Q: Which two molecules are being paired here? The target is a polyketide cyclase/dehydrase from Pseudomonadota, possibly one domain of it: MEDVNVSVVRELNAPVDAVWDVVSDFGNVSWAMPGAKVDVIGEGPGMIRRLHMPDGGSVEEVLETRDATARSFSYTIPGDMPMPVSNFRAWVQLEPVGGNGTRVSWNASAKALPGSSGAEGQAIFEGLYGQLIDSLEAHLATV
The binder is a nanobody of 113 residues, with this starting sequence: QVQLQESGGGLVQPGGSLRLSCAASGTISKISLLGWYRQAPGKERELVASILNTGFIIYAESVEGRFTISRDNVKNTLYLQMNSLKPEDTAMYYCRDIKTGSWGQGTQVTVSS

The predicted pose of the binder on its target:
């Protein structure tokens, strides 16, 4: 199976601690998915955010690591998901840029399922993470 | 397995509009990613737009602002509204269930003077 590797890097005009407070609150996805039904199970590494689809079904994302000093966290999706991949793992890294900016890196690795390709998976996740960071930027502009 | 049937293609002048439909039947995952692809003569198929049943949408840069993807989750129907059509949009358009890799048979869109 082909590898899927994605890295989307953006610089935001927001202080790193403000960005961290939003993205590291794993159980709160309202900045990205307003109105979504989310179940939160547990706290800290191993916690699950269960994202409900409108017509039934759910995607469970499991927090793997979260390090406030490094300003990074990672998560997995061990169950069913809409993308044509398996072995999915994502990690997010923040770095301060100057006094008021943040470099956000949203990264993932996976294996493309049969009938798909690594390039196709990469393109899909690049689009999704670009939109995700757009939502983050818009949210931070209203604080 | 899922079965996909496209419709709505045709001949249109530059600047015109078309709306493509894709009816999905059979067994469809409750968490699914559907999309439109296109293939111009002599080129590879390329992603045009995709949509999750949650409403997350991805557009190819070449169509952003002109095309709108939507889906009716009750009818399992995928739509592509294509506005401000250009000759370079001429292609066979395919519906796909991206998670399973299933393809429709395609519908031809031709944009010419």
């Amino acid at each position: 199976m082909e590898d899927v590797n994605v890295s989307v890097v953006r610089e935001l005009n927001a202080p790193v601690d403000a960005v961290w407070d939003v993205v590291s609150d794993f159980g709160n996805v309202s900045w990205a998915m307003p109105g979504a039904k989310v179940d939160v199970i547990g706290e800290g590494p191993g916690m699950i955010r269960r994202l409900h689809m409108p017509d039934g079904g759910s995607v469970e994302e499991v927090l793997e690591t979260r390090d406030a000093t490094a300003r990074s966290f990672s998560y997995t999706i061990p169950g069913d998901m809409p993308m044509p991949v398996s072995n999915f793992r994502a990690w997010v890294q923040l770095e301060p840029v100057g006094g008021n900016g943040t470099r956000v890196s949203w990264n993932a690795s996976a294996k493309a399922l049969p009938g798909s390709s690594g390039a196709e998976g990469q393109a899909i996740f690049e689009g999704l993470y670009g939109q995700l960071i757009d939502s983050l930027e818009a949210h931070l502009a209203t604080v | 397995q899922v079965q996909l049937q496209e419709s709505g293609g045709g001949l249109v002048q530059p600047g015109g509009s078309l709306r493509l439909s894709c009816a999905a039947s059979g067994t469809i995952s409750k968490i699914s990613l559907l999309g439109w692809y296109r293939q111009a003569p002599g080129k590879e198929r390329e992603l045009v737009a995709s949509i999750l049943n949650t409403g997350f949408i991805i557009y190819a840069e070449s169509v952003e602002g002109r095309f709108t993807i939507s889906r009716d989750n009750v009818k399992n129907t995928l739509y592509l509204q294509m506005n401000s059509l250009k000759p370079e949009d001429t292609a066979m358009y395919y519906c796909r269930d991206i998670k399973t890799g299933s393809w429709g048979q395609g519908t031809q869109v031709t944009v010419s003077s």
How does that starting design sit on its target?

A: Residue numbers simply count along each chain. In the model, CDR1 and CDR2 cover a largely greasy surface made by the target's Met33, Met53, Pro54, Pro82, Met83, Ile124 and Leu128. The binder's Ile31 and Leu33 come from CDR1, and Leu52, Phe56 and Ile58 from CDR2. Polar contacts lie around them: binder Arg96 pairs with target Glu120, and binder Lys99 with target Asp80. Every statement about binding here comes from computed structures, not from measurements.

Q: Take the substitution serine 32 to phenylalanine, in CDR1. Ser32 only grazes the target's Pro82. What does a large aromatic ring do there?

A: Predicted affinity is far lower, so the starting design remains the current lead. The model finds no placement of Phe32 it can trust, so there are no new contacts to read. One plausible reason is size: a small side chain gives way to a bulky one where the chains already meet.

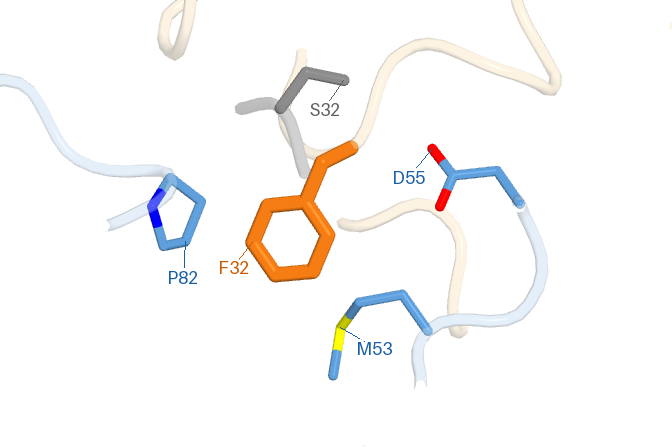
Serine 32 to phenylalanine, with the old side chain in gray, the new one in orange and the target's Met53, Asp55 and Pro82 in blue. Dashes in these pictures mark polar contacts in a single prediction; some don't hold up in repeat predictions, and the text doesn't count them.

Q: Next is threonine 54 to lysine, in CDR2. Thr54 rests against the target's Met53 and Pro54. What does a long, charged side chain do there?

A: This mutant is predicted to bind about as well as the current lead, which stays in place. Lys54 has no lasting contact with the target, but neighbors make up ground: binder Lys30 reaches target Asp55, Leu33 forms a backbone-to-backbone hydrogen bond with Pro82, and Leu52 touches Met53. These gains may offset what Thr54 gives up.

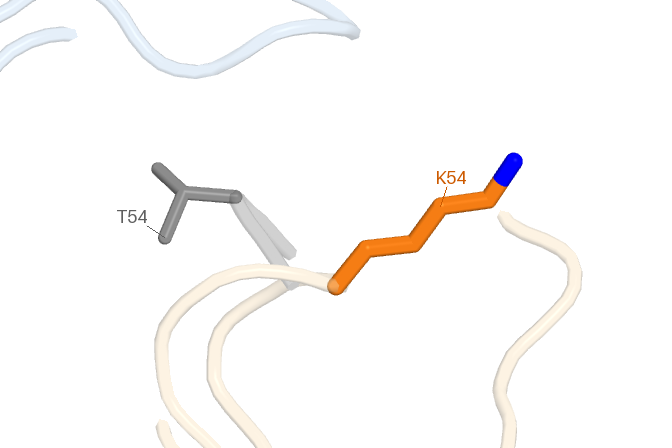
Threonine 54 to lysine, with the old binder laid onto the new pose and no target residue close enough to be drawn.

Q: Asparagine 53 to serine is a smaller change, also in CDR2. Asn53 lightly touches the target's Met53 and Pro54. Does trimming it matter?

A: It scores below the current lead, which is kept. The prediction gives no reliable position for Ser53, so the contacts cannot show why. Serine is shorter and lacks the amide, and losing that reach may be part of the cost.

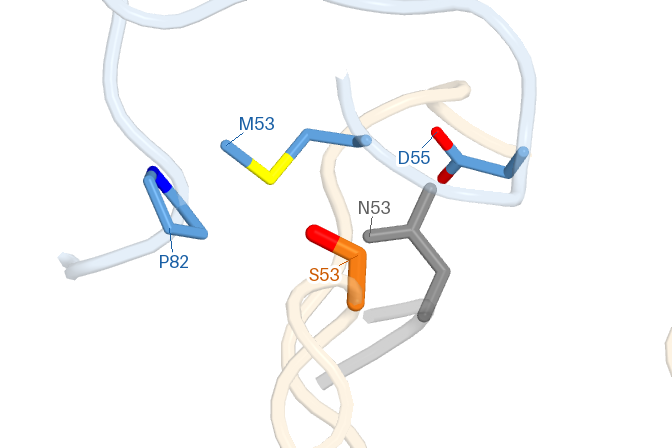
Asparagine 53 to serine, near the target's Met53, Asp55 and Pro82.

Q: What about isoleucine 58 to valine? Ile58, in CDR2, packs against the target's Ile124, Gly127 and Leu128.

A: Predicted affinity is essentially unchanged, and the current lead stays. Val58 still packs on Gly127 and Leu128 but no longer on Ile124. The substitution removes one carbon and keeps the side chain greasy, which probably explains why so little changes.

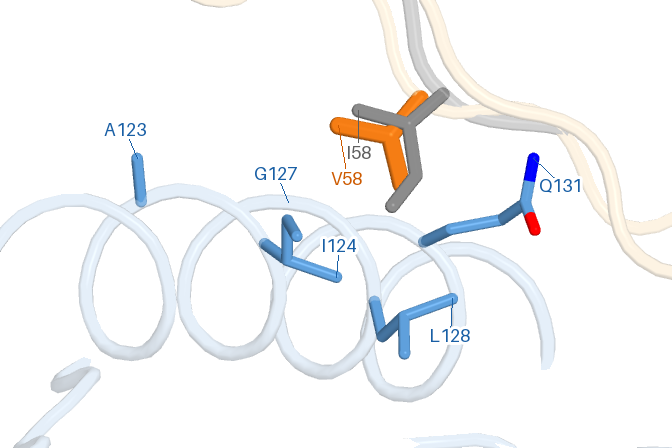
Isoleucine 58 to valine, beside the target's Ala123, Ile124, Gly127, Leu128 and Gln131.

Q: Now leucine 33 to arginine, in CDR1. Leu33 sits against the target's Met83 and Ile124. Can a positive charge take its place?

A: The substitution is expected to reduce affinity greatly, so it is not carried forward. No dependable pose emerges for Arg33. The likely problem is a charged side chain where leucine had nonpolar neighbors.

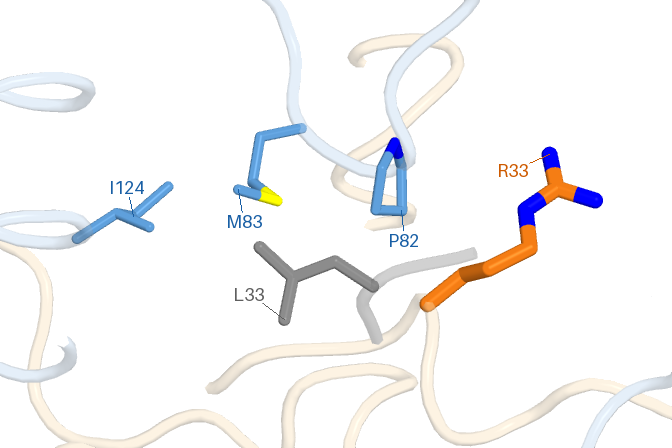
Leucine 33 to arginine, near the target's Pro82, Met83 and Ile124.

Q: Consider glycine 55 to isoleucine, in CDR2. Gly55 has no side chain and makes no steady contact with the target. What does a branched, greasy one do?

A: It is expected to enhance affinity, and this mutant becomes the current lead. Ile55 packs on the target's Met33, giving a formerly bare position a nonpolar contact. Elsewhere, Leu33 gains a backbone-to-backbone hydrogen bond with Pro82 and binder Asn53 packs on target Pro54. Thr54 loses its contact with Met53, and Lys99 its hydrogen bond to the backbone of Met81. The added greasy surface probably outweighs those losses.

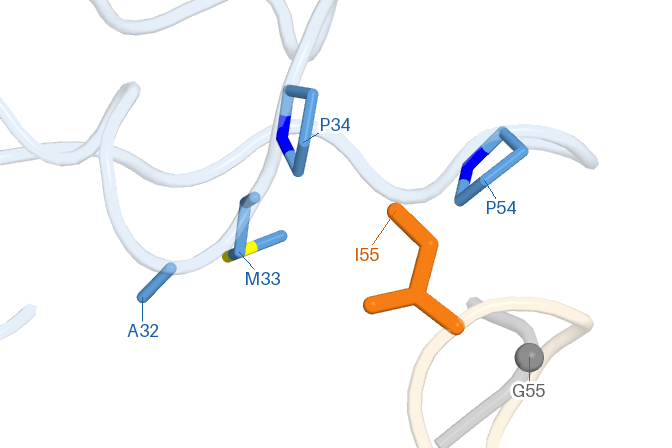
Glycine 55 to isoleucine, near the target's Ala32, Met33, Pro34 and Pro54.

Q: With Ile55 in place, look at isoleucine 98 to phenylalanine, in CDR3. Ile98 packs on the target's Pro84. Does a larger ring find more to hold?

A: The mutant scores below the current lead, which is retained. Phe98 does touch more of the target, adding Glu120 and Ile124 to Pro84, yet Lys99 next door stops packing on Pro82. The bulkier ring may disturb its neighbor, though that single loss hardly proves it.

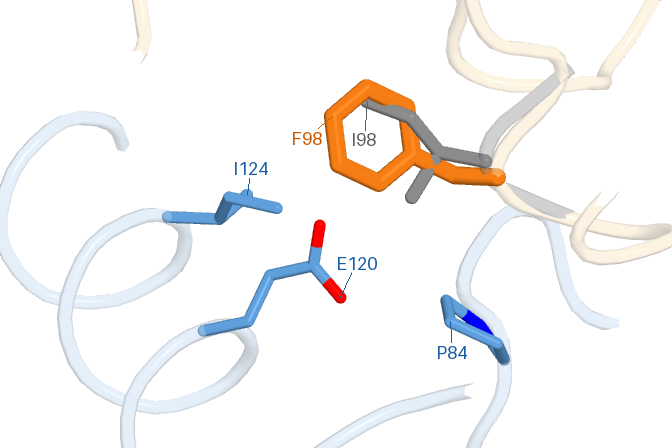
Isoleucine 98 to phenylalanine, near the target's Pro84, Glu120 and Ile124.

Q: Isoleucine 31 to phenylalanine is another exchange of a greasy side chain for an aromatic one, this time in CDR1. In the current lead, Ile31 packs on the target's Gly57, Ser58, Val59, Asp80 and Pro82. What happens?

A: Predicted affinity is much higher, and this mutant takes over as the current lead, carrying both Ile55 and Phe31. Phe31 keeps all of those contacts and adds Met53 and Met81. Around it, Tyr37 packs on Glu120, Phe56 on Met53, and Lys99 regains its hydrogen bond to the backbone of Met81. Two contacts go: Lys30 with Gly56, and Ile55 with Met33. A broad aromatic face probably fills this patch better than isoleucine does.

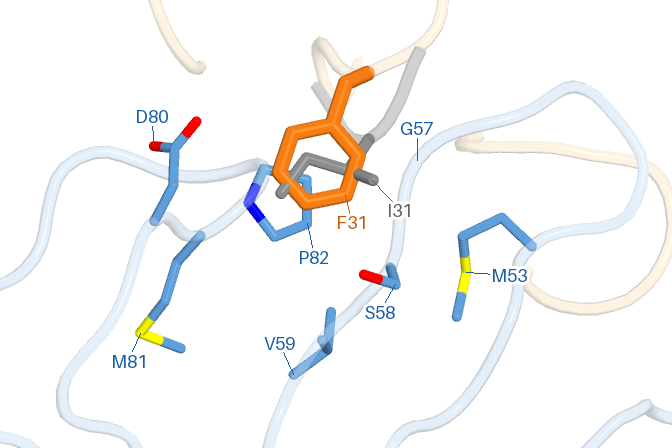
Isoleucine 31 to phenylalanine, surrounded by the target's Met53, Gly57, Ser58, Val59, Asp80, Met81 and Pro82.

Q: Right beside it, lysine 30 to asparagine swaps a charged side chain for a neutral one. Lys30 just brushes the target's Asp55. Is the charge needed?

A: Affinity is predicted to fall steeply, and the current lead is unchanged. That is surprising from the local contacts, because Asn30 packs on Asp55 and hydrogen-bonds to its backbone. But Leu33 loses Met83, Phe56 loses Met53, and Lys99 loses its hydrogen bond to Met81. Losing a positive charge near an acidic residue may also count, though the contacts don't settle it.

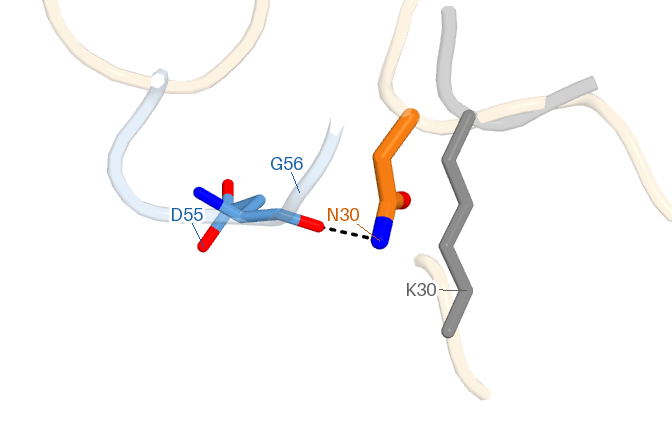
Lysine 30 to asparagine, near the target's Asp55 and Gly56.

Q: Phenylalanine 56 to tyrosine adds only a hydroxyl, in CDR2. Phe56 packs on the target's Met33, Met53 and Leu128. Is that harmless?

A: No, predicted affinity is lower and the current lead holds its place. Tyr56 keeps Met33 and Met53 but loses Leu128, and Leu52 lets go of Met53. A polar hydroxyl is probably unwelcome among such nonpolar side chains.

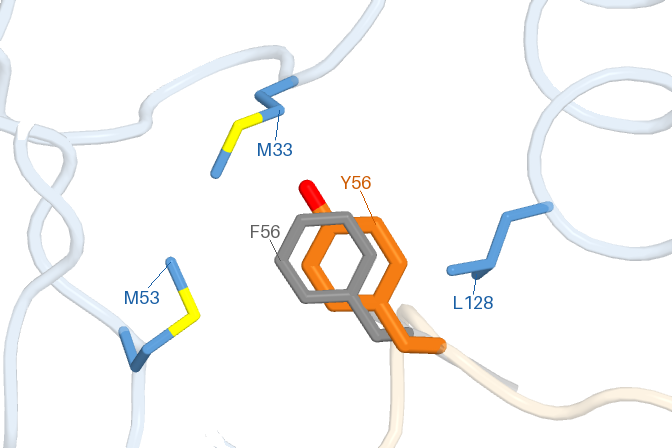
Phenylalanine 56 to tyrosine, near the target's Met33, Met53 and Leu128.

Q: Back to position 58, now with isoleucine 58 to leucine. Ile58 still packs on the target's Ile124, Gly127 and Leu128. Does the branching pattern matter?

A: The two score about level, so the current lead is not replaced. Leu58 keeps Ile124 and Gly127 and exchanges Leu128 for Gln131. Leucine is as greasy as isoleucine and the same size, which fits the small effect.

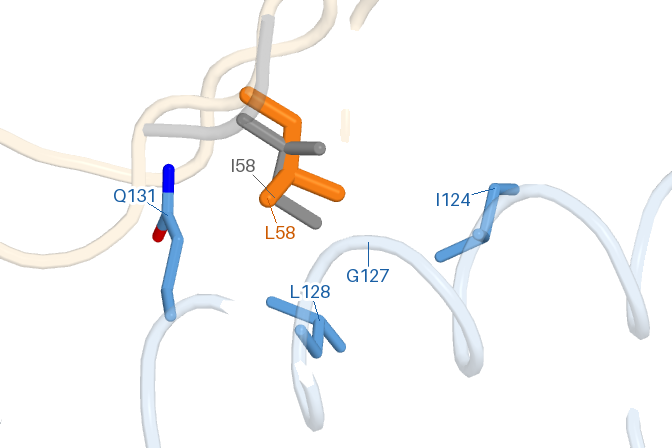
Isoleucine 58 to leucine, beside the target's Ile124, Gly127, Leu128 and Gln131.

Q: What of leucine 52 to serine, also in CDR2? Leu52 packs on the target's Met53 and Pro82.

A: This one falls far below the current lead in predicted affinity and is dropped. The model cannot place Ser52 with any assurance. Serine is small and polar, so it probably cannot replace leucine's nonpolar contact with Met53 and Pro82.

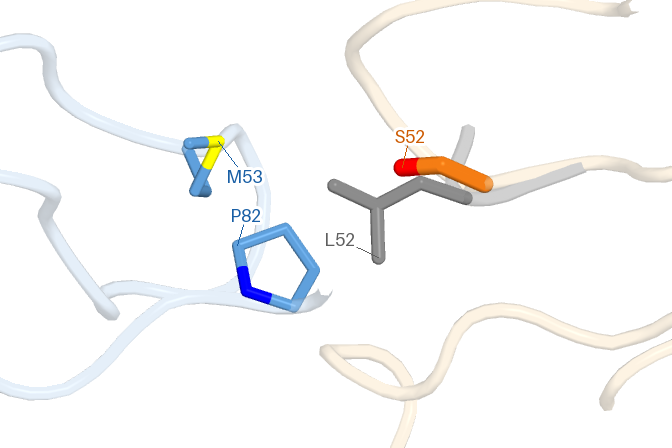
Leucine 52 to serine, near the target's Met53 and Pro82.

Q: Arginine 96 to glutamine, in CDR3, removes a charge. Arg96 forms a salt bridge with the target's Glu120 and a hydrogen bond to the backbone of Gly115. Can a neutral side chain stand in?

A: It is expected to reduce affinity sharply, and the current lead remains. Gln96 keeps no steady contact with the target, and Tyr37 also loses its hydrogen bond to Glu120. A neutral glutamine cannot form the salt bridge, which is the likeliest reason for the drop.

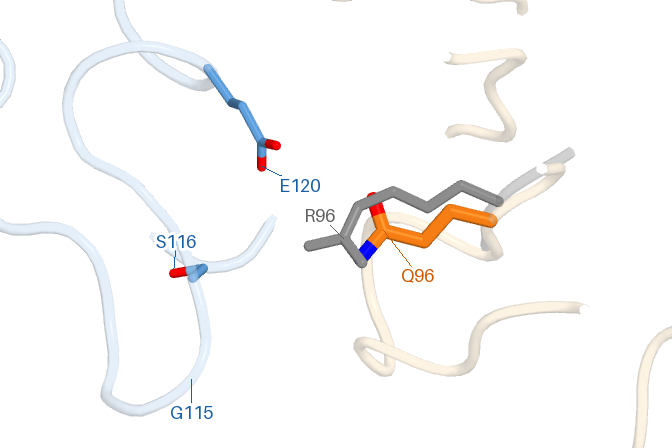
Arginine 96 to glutamine, near the target's Gly115, Ser116 and Glu120.

Q: Isoleucine 98 to phenylalanine comes up again, now with Phe31 also present. Ile98 packs on the target's Pro84 and Ile124. Does the new background change the answer?

A: The mutant again scores below the current lead, this time by a wide margin, and is not kept. Phe98 adds Glu120 to its contacts, but Leu52 loses Met53, and Lys99 loses both Pro82 and its hydrogen bond to the backbone of Met81. As before, the larger ring seems to cost its neighbors more than it gains.

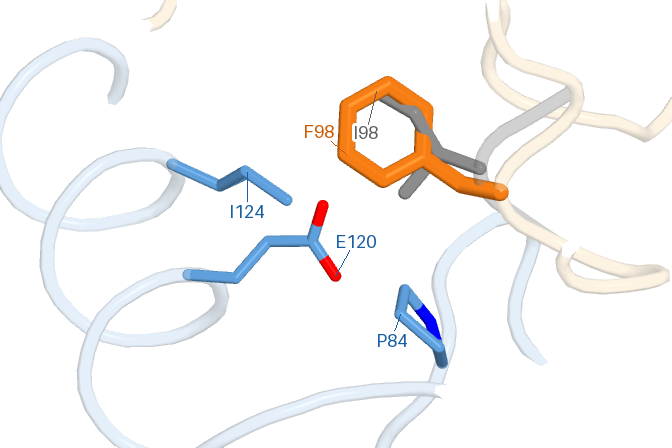
Isoleucine 98 to phenylalanine in the lead carrying Phe31, near the target's Pro84, Glu120 and Ile124.

Q: Position 58 has been tried with valine and leucine. What about isoleucine 58 to aspartate, which puts a negative charge against the target's Ile124, Gly127 and Leu128?

A: Predicted affinity is lower, and the current lead stands. Asp58 holds only Gly127. Ile55 regains Met33, but Tyr37 stops packing on Glu120, Leu52 on Met53 and Ile98 on Ile124. A charged side chain is a poor match for Ile124 and Leu128, whereas the greasy replacements cost little.

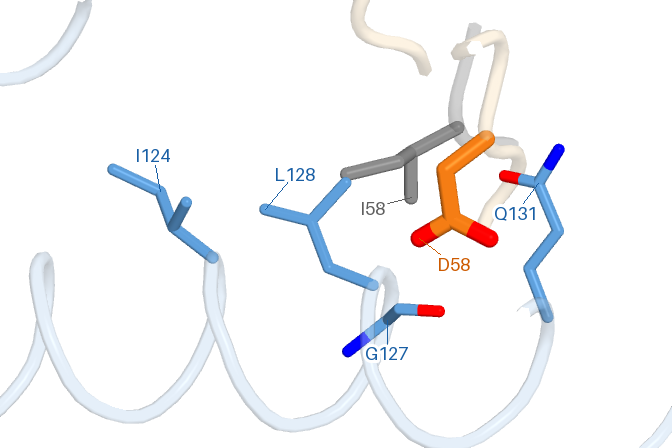
Isoleucine 58 to aspartate, beside the target's Ile124, Gly127, Leu128 and Gln131.

Q: Now tyrosine 59 to glutamine, at the end of the same stretch of CDR2. Tyr59 has only slight contact with the target's Gln131. Is there much to lose?

A: Apparently so: predicted affinity is far lower, and the current lead is kept. Gln59 loses that slight contact, which seems too little to account for the drop. Tyr59 may matter more for supporting the binder's own loop, but the contacts don't show this.

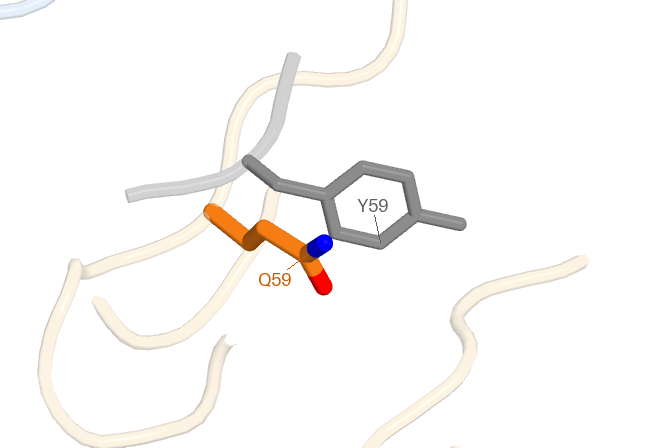
Tyrosine 59 to glutamine, with no target residue close enough to be drawn.

Q: And tyrosine 59 to glycine, which removes the side chain altogether?

A: It too lands far below the current lead, which carries on. Gly59 has no steady contact with the target, and Phe56 loses Met53. That fits a supporting role for the tyrosine, though it remains an inference.

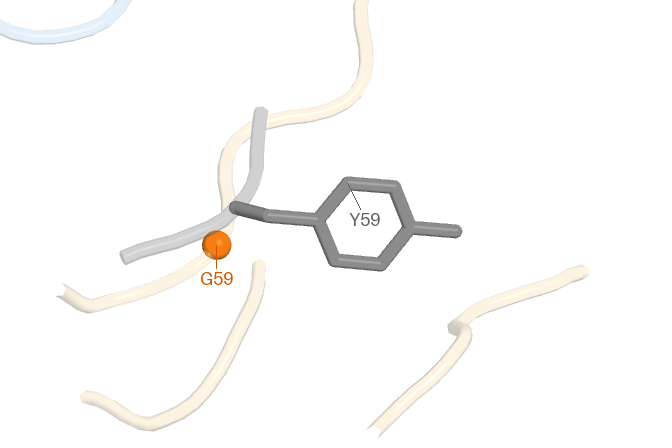
Tyrosine 59 to glycine, with no target residue close enough to be drawn.

Q: Tyrosine 59 to phenylalanine keeps the ring and drops only the hydroxyl. Which part of Tyr59 counts?

A: This mutant is predicted to match the current lead, and does not displace it. Phe59 grazes Gln131 just as Tyr59 does, while Phe56 trades Met33 and Met53 for Met83. Since glutamine and glycine both do badly here, the aromatic ring seems to matter and the hydroxyl does not.

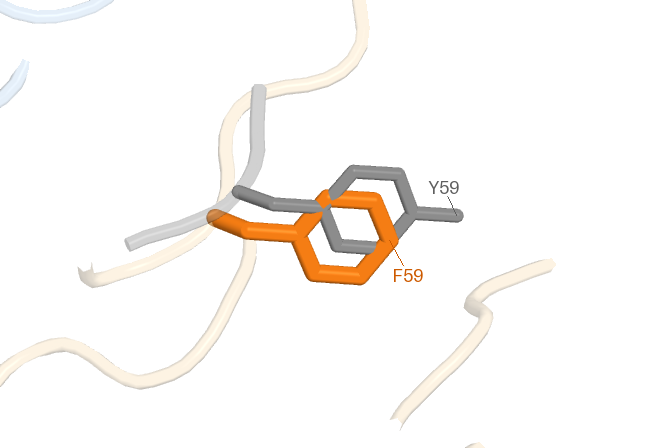
Tyrosine 59 to phenylalanine, with no target residue close enough to be drawn.

Q: Where does that leave the design?

A: The best design carries two substitutions, glycine 55 to isoleucine and isoleucine 31 to phenylalanine, and its predicted affinity is far above that of the start. The model is confident of this interface, in which Ile55 now packs on the target's Pro54. Its sequence is: QVQLQESGGGLVQPGGSLRLSCAASGTISKFSLLGWYRQAPGKERELVASILNTIFIIYAESVEGRFTISRDNVKNTLYLQMNSLKPEDTAMYYCRDIKTGSWGQGTQVTVSS

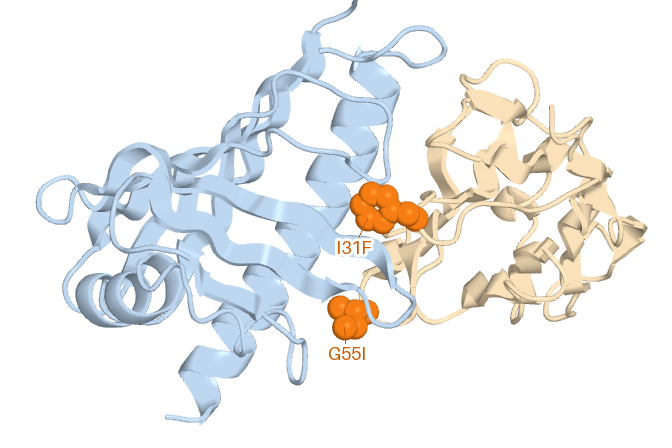
The whole final complex, with the target in pale blue, the binder in pale orange and the side chains that differ from the start as orange spheres.

Q: So what does this target want from a binder?

A: The predictions favor a greasy center with charges placed around it. Position 31 does best with a broad aromatic side chain against Met53, Val59 and Pro82 of the target, and position 55 gains from a nonpolar one. Leucine suits positions 33 and 52, where arginine and serine respectively do badly. Position 56 prefers phenylalanine to tyrosine. Position 58 accepts isoleucine, valine or leucine, but not aspartate.

In CDR3, arginine at 96 answers Glu120, and neutral glutamine is a poor substitute. Lys99 pairs with Asp80 and looks worth keeping, though no substitution tests it. Isoleucine at 98 beats phenylalanine in both backgrounds, so more contact at one residue is no guarantee of a better score.

Some positions matter more than their contacts suggest. Position 59 wants an aromatic ring, and replacing Lys30 with asparagine, Ser32 with phenylalanine or Asn53 with serine is predicted to hurt, for reasons the contacts leave partly open. Position 54 is more forgiving, at least of lysine in the starting design. What to avoid, then, is charge or added polarity in the greasy center, loss of the charge at Arg96, and extra bulk at positions 32 and 98.